The binder covers a patch of 4-hydroxy-4-methyl-2-oxoglutarate aldolase from Alteromonadales made of a helix, the loop that follows it and a few neighbouring segments. Charged side chains surround a small nonpolar area there. The binder, a 68-residue minibinder, meets this surface with its second and third helices and the loop between them.

Target sequence: MLDILPDLFDQHAQQLQWLPIQWCDFGGVPTFYGEVQTVRCFEDNSRVKEVLAMPGRGRVLLVDGGGSLNRALLGDLIAQSAQDCGWAGVVILGAVRDVHALKGMSLGIKALGACPIKTQRKGIGELDCVLHIEGVAVNSGDYVYADRHGIAISSTAFHIDSEGAIKEW

Starting binder: DIYERILAELERLGAPEEEREEFIRTRGEDAAEMIAELGKRYSLSEEEFERHFRKIVRIVLENYRENQ

Modelled complex:
Amino acid sequence: MLDILPDLFDQHAQQLQWLPIQWCDFGGVPTFYGEVQTVRCFEDNSRVKEVLAMPGRGRVLLVDGGGSLNRALLGDLIAQSAQDCGWAGVVILGAVRDVHALKGMSLGIKALGACPIKTQRKGIGELDCVLHIEGVAVNSGDYVYADRHGIAISSTAFHIDSEGAIKEW
Amino acid sequence: DIYERILAELERLGAPEEEREEFIRTRGEDAAEMIAELGKRYSLSEEEFERHFRKIVRIVLENYRENQ
């Protein structure tokens, strides 16, 4: 799939917020977008595992893991669940593991890095909270647009066709 | 009844009676809420609903077991 962010910013910059973060791409799909669902957690992926078992409907899960690289919040089993449930992608301020397996999935996966150590699951985490990422407030129901450059957030839905053409709602 | 369906699925997954009882006491409401949301917020076929229902129960059971 083509890059989408340069054209989005050239055409709709006033409706987009750039997240100035250097992401690592771990999934098999480098360009993805969808409605956001938010999660906040710290070294505990209980909520991530549970949310990604719900119908994805082309959504993107945005996880604020506090930036921790000490434990992975996503591995191959949870990523497989997300793919099977129809999620477009997962974006994690934190770490992932099973990087070889993740690369083979039809799922967008961005994170800050990789860590081979899984979390404990103590049932901790907050769903649908407002995340504050580099001064950008992100709500469940906003939209994420991602490609190899990184991630943009918008409260506006854009349609991007199979040829990469952008149409506003 | 959502709780009866959760118990039946726990039994199908092989959870012992004591574990089923403790699961319902500690995580039953969470599982029931996720399942209720599944039925309310998503237009699912019976097959899609059953698939997600079973996955939810399994995932919450796995999280419960790791927290023991």

All structures and outcomes here are computed, with binding judged from models of the complex and never measured. Each round makes one replacement in the parent, the best design up to that point, and compares the variant with it.

## Round 1: E62Y

What happens when an aromatic ring replaces a glutamate in binder helix 3?

Result: E62Y comes out behind in the prediction. The parent's E62 forms a salt bridge with target K49, which neutral tyrosine cannot do. That loss may be the cause, but the variant's pose is too uncertain to read.

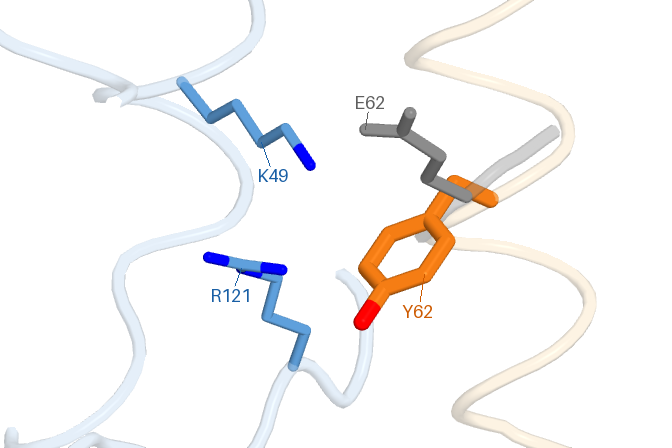
E62Y near target K49 and R121, with the old side chain gray, the new one orange and target residues blue. The close-ups each come from a single predicted structure, whose polar contacts are dashed; the text goes by what most predictions agree on, which may be fewer bonds.

## Round 2: I59W

How does tryptophan fare in place of isoleucine, a turn earlier in that helix?

Result: The prediction puts I59W behind. Binder I59 rests against target K49 and E50. No reliable placement emerges for the variant, though a plausible inference is that tryptophan is too bulky so close to the target helix.

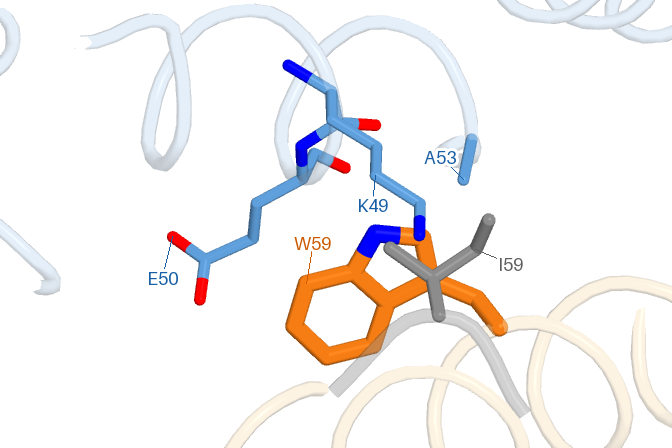
I59W beside target K49, E50 and A53.

## Round 3: I59D

What about a short, acidic side chain at the same position?

Result: I59D comes out far behind in the prediction, with no dependable pose. Aspartate removes the nonpolar surface that lay against target K49 and E50 and probably brings a negative charge close to E50.

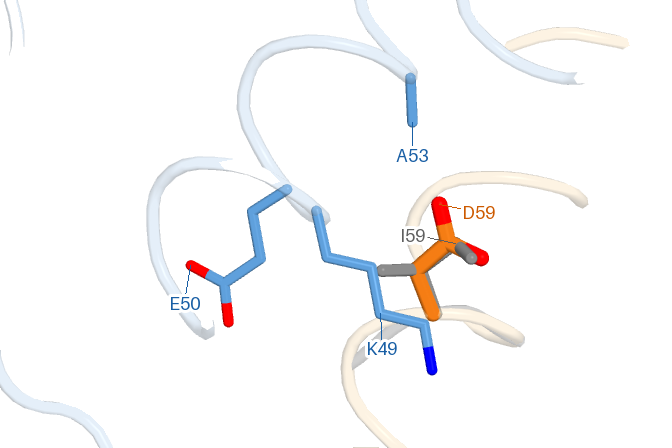
I59D, with the variant laid onto the parent's pose, beside target K49, E50 and A53.

## Round 4: Y42F

What follows from removing a tyrosine's hydroxyl in the binder's loop?

Result: Y42F comes out far ahead in the prediction and becomes the parent. Binder Y42 packs against target P55 and R57 and hydrogen-bonds to R59. F42 keeps the packing, gives up the bond to R59 and gains a backbone hydrogen bond with R57. The ring may settle better without a hydroxyl to satisfy, even though binder R41 now lies near the like charge of target R59.

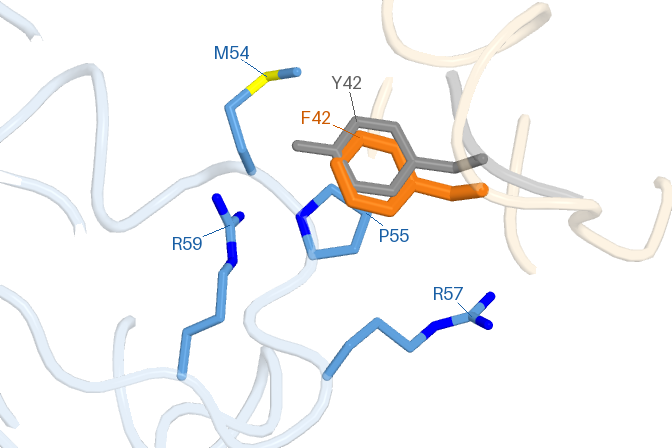
Y42F with target M54, P55, R57 and R59.

## Round 5: N63K

How does a long, positive lysine compare with asparagine in helix 3?

Result: In the prediction, N63K falls far behind. Binder N63 sits against target S46 and hydrogen-bonds to both the S46 backbone and E50. Lysine probably cannot reproduce the geometry of that compact amide, although the model leaves the variant's placement unresolved.

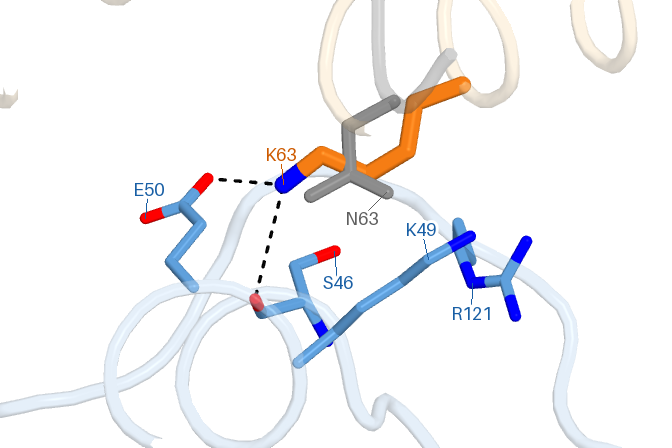
N63K among target S46, K49, E50 and R121.

## Round 6: L44Q

What does a polar glutamine do in place of the loop's leucine?

Result: L44Q ends up behind in the prediction. Binder L44 touches target P55, whereas Q44 finds no lasting partner. Binder D30 gains a salt bridge with target R47, but binder L38 loses target M54, and binder H52 loses its contacts with target A53 and C85. Leucine may therefore help hold its neighbours in position.

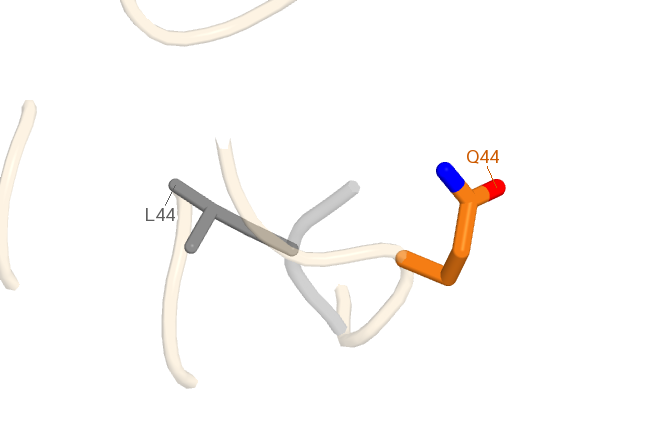
L44Q, with the old binder laid onto the new pose and no target residue near enough to draw.

## Round 7: H52Y

What happens when tyrosine replaces a histidine early in helix 3?

Result: The prediction places H52Y ahead, and it is carried forward. Binder H52 hydrogen-bonds to the backbone of target A53 and packs against P55 and C85. Y52 drops that bond but adds target M54 to the packing, while binder F42 now also touches target R59. Covering this nonpolar area with a larger ring seems worth more than the hydrogen bond.

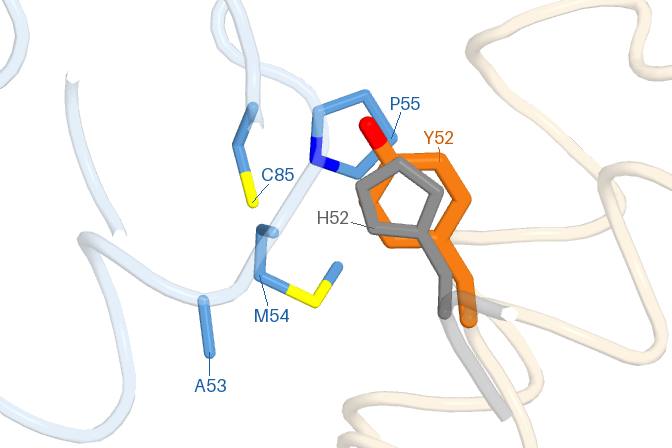
H52Y against target A53, M54, P55 and C85.

## Round 8: V60Y

And what does tyrosine do in place of a valine further along?

Result: V60Y comes out about level in the prediction, so the parent keeps its valine. Either side chain touches target E50, and with tyrosine present, binder M34 no longer does. The ring apparently fits but finds no new partner.

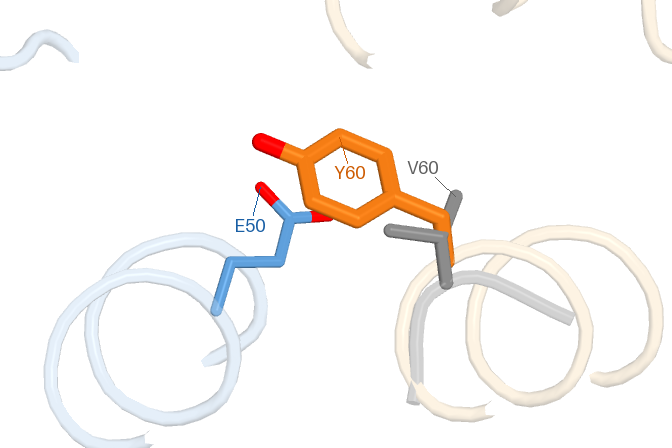
V60Y next to target E50.

## Round 9: I59V

What is the effect of shortening the binder's I59 by one carbon?

Result: I59V comes out ahead in the prediction and is the new parent. Valine packs against target K49 and E50 just as isoleucine does, so the contacts do not explain the gain. A tight space suited to a small nonpolar residue would fit this outcome and those for tryptophan and aspartate.

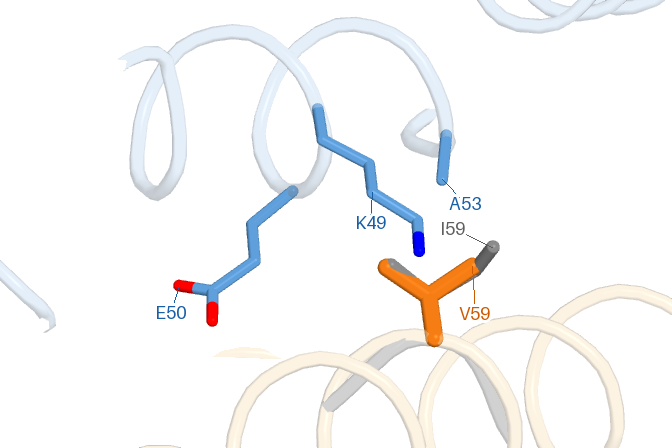
I59V beside target K49, E50 and A53.

## Round 10: N63M

How does flexible, nonpolar methionine fare at binder position 63?

Result: N63M is behind in the prediction. It spreads across target S46, K49, E50 and R121 but lacks asparagine's hydrogen bonds to S46 and E50. Binder R27 also loses its salt bridge with E50. Wider packing and new backbone hydrogen bonds elsewhere seem not to repay these losses.

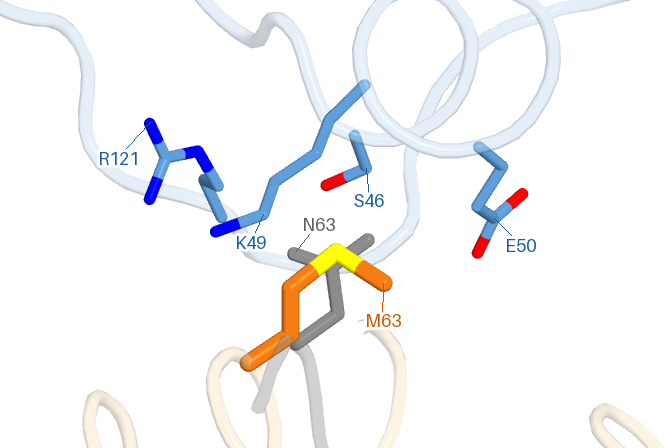
N63M among target S46, K49, E50 and R121.

## Round 11: V59E

What happens with glutamate, a longer acid than aspartate, at binder position 59?

Result: The prediction leaves V59E behind the parent. E59 forms a salt bridge with target K49 and packs against K49 and A53, but gives up valine's contact with target E50. As with aspartate, a negative charge near E50 probably costs more than pairing with K49 can return.

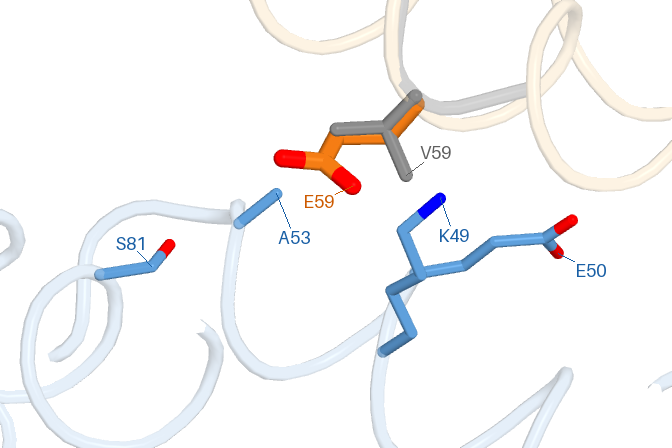
V59E with target K49, E50, A53 and S81.

## Round 12: N63D

What if the binder's N63 keeps its shape but becomes an acid?

Result: N63D lands far behind in the prediction. D63 gains salt bridges with target K49 and R121, yet loses the hydrogen bonds to S46 and E50 and sits near E50's negative charge. Elsewhere, binder F42 loses its backbone bond with target R57. Together with lysine and methionine, this suggests that the site needs a compact, neutral hydrogen-bond donor.

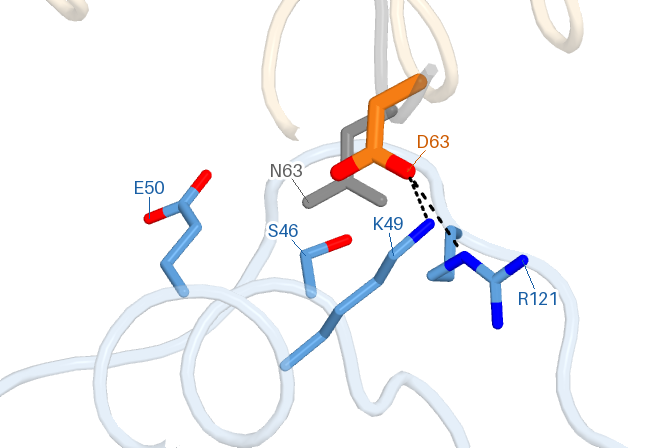
N63D among target S46, K49, E50 and R121.

## Round 13: R27M

How does methionine compare with arginine in binder helix 2?

Result: R27M comes out far behind in the prediction. Binder R27 forms a salt bridge with target E50 while lying close to positive R47. M27 has no persistent contact with the target, and binder V60 loses touch with E50 too. The salt bridge appears to matter more than any repulsion from R47.

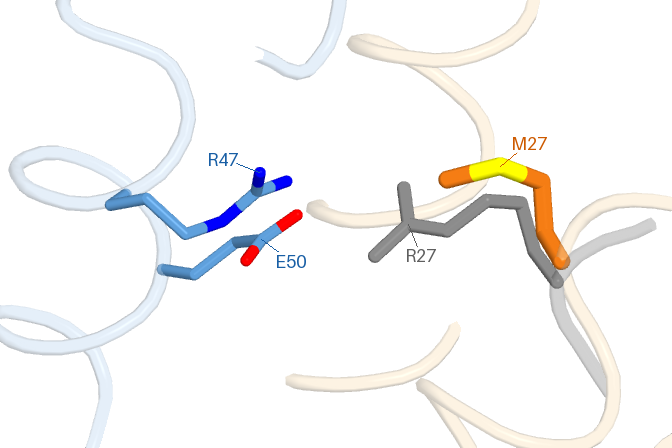
R27M near target R47 and E50.

## Round 14: N67E

What does a negative charge do near the binder's C-terminus?

Result: The prediction has N67E roughly even with the parent, and it is not kept. Binder N67 touches target K122. E67 retains that contact, reaches G123 and forms a salt bridge with target R47. Such a pair at the edge of the interface may be too exposed to water to add much.

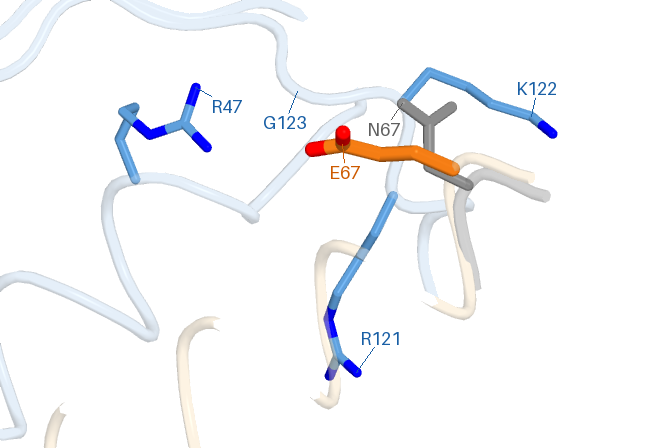
N67E with target R47, R121, K122 and G123.

## Round 15: N67Y

And how does an aromatic ring fare in that position?

Result: N67Y comes out behind in the prediction. Tyrosine lies against target R121 as well as the K122 that asparagine touches, so the contacts offer no clear reason. This charged rim may simply suit flexible polar side chains better.

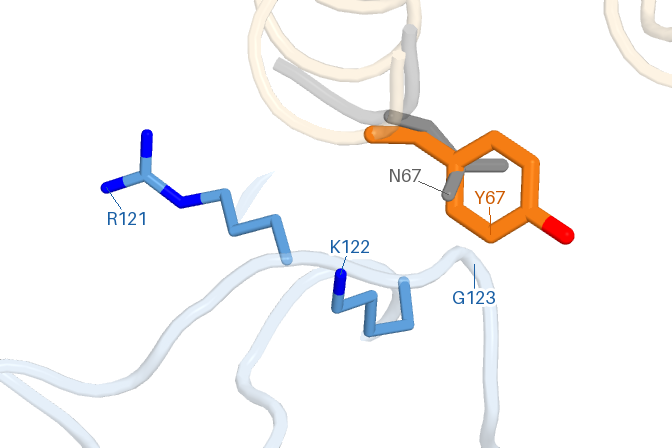
N67Y with target R121, K122 and G123.

## Round 16: F42L

What happens when leucine replaces the phenylalanine in the binder's loop?

Result: F42L drops behind in the prediction. L42 still packs against target P55 and R57, but loses phenylalanine's contact with R59 and its backbone hydrogen bond with R57. Considering tyrosine too, the site seems to prefer a flat ring without a polar tip.

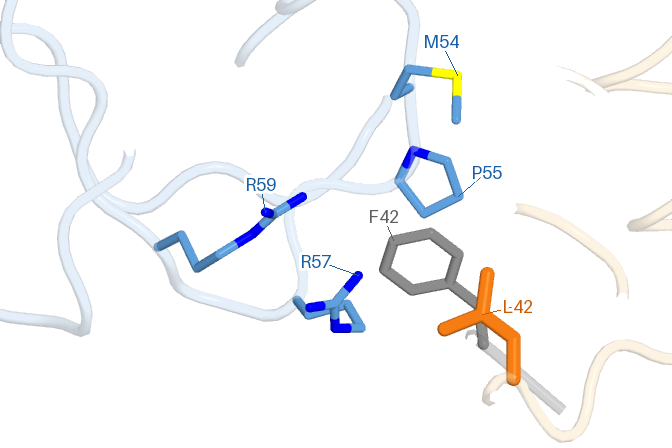
F42L with target M54, P55, R57 and R59.

## Round 17: L44R

What does arginine do in place of the binder's L44?

Result: The prediction puts L44R behind. In this parent, L44 only grazes target R57, while R44 presses against it, bringing like charges together. The binder shifts, and its R27 trades the salt bridge with target E50 for contacts with R121 and K122. As with glutamine, removing leucine seems to disturb the wider interface.

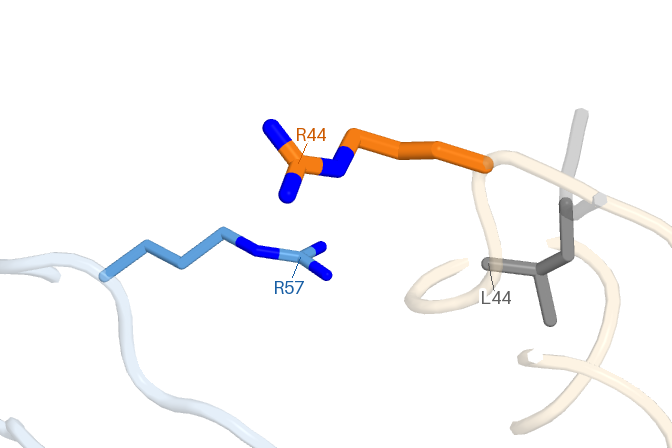
L44R near target R57, with the old binder laid onto the new pose.

## The final design

The best design carries Y42F, H52Y and I59V. It comes out far ahead of the starting binder in the prediction, and its interface is modelled with confidence.

Final binder: DIYERILAELERLGAPEEEREEFIRTRGEDAAEMIAELGKRFSLSEEEFERYFRKIVRVVLENYRENQ

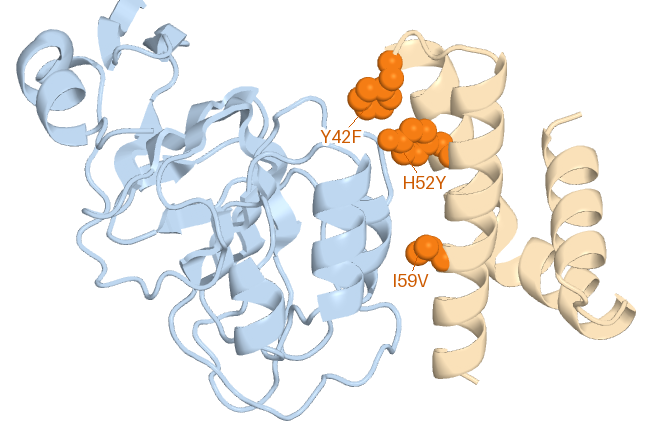
The whole final complex, with the target pale blue, the binder pale orange and the side chains that differ from the start as orange spheres.

## What this target wants

The predictions favor aromatic cover around target M54 and P55: phenylalanine at binder position 42, reaching R57 and R59, and tyrosine at 52, reaching C85. Binder M34, E37, L38 and I56 complete this packing, though none was varied. Leucine at 44 fares better than glutamine or arginine despite touching the target only lightly.

Around target E50, they favor arginine at binder position 27 for its salt bridge, asparagine at 63 for its hydrogen bonds, and a small nonpolar valine at 59. Glutamate at 62, paired with target K49, is preferred to tyrosine. Binder position 60 tolerates tyrosine and 67 tolerates glutamate, neither with a predicted gain.

The models argue against acids at binder positions 59 and 63, long side chains at 63, bulky rings at 59 or 67, and a positive charge at 44 beside target R57. On this surface, they favor keeping the polar contacts to E50 and fitting the nonpolar area closely over adding salt bridges.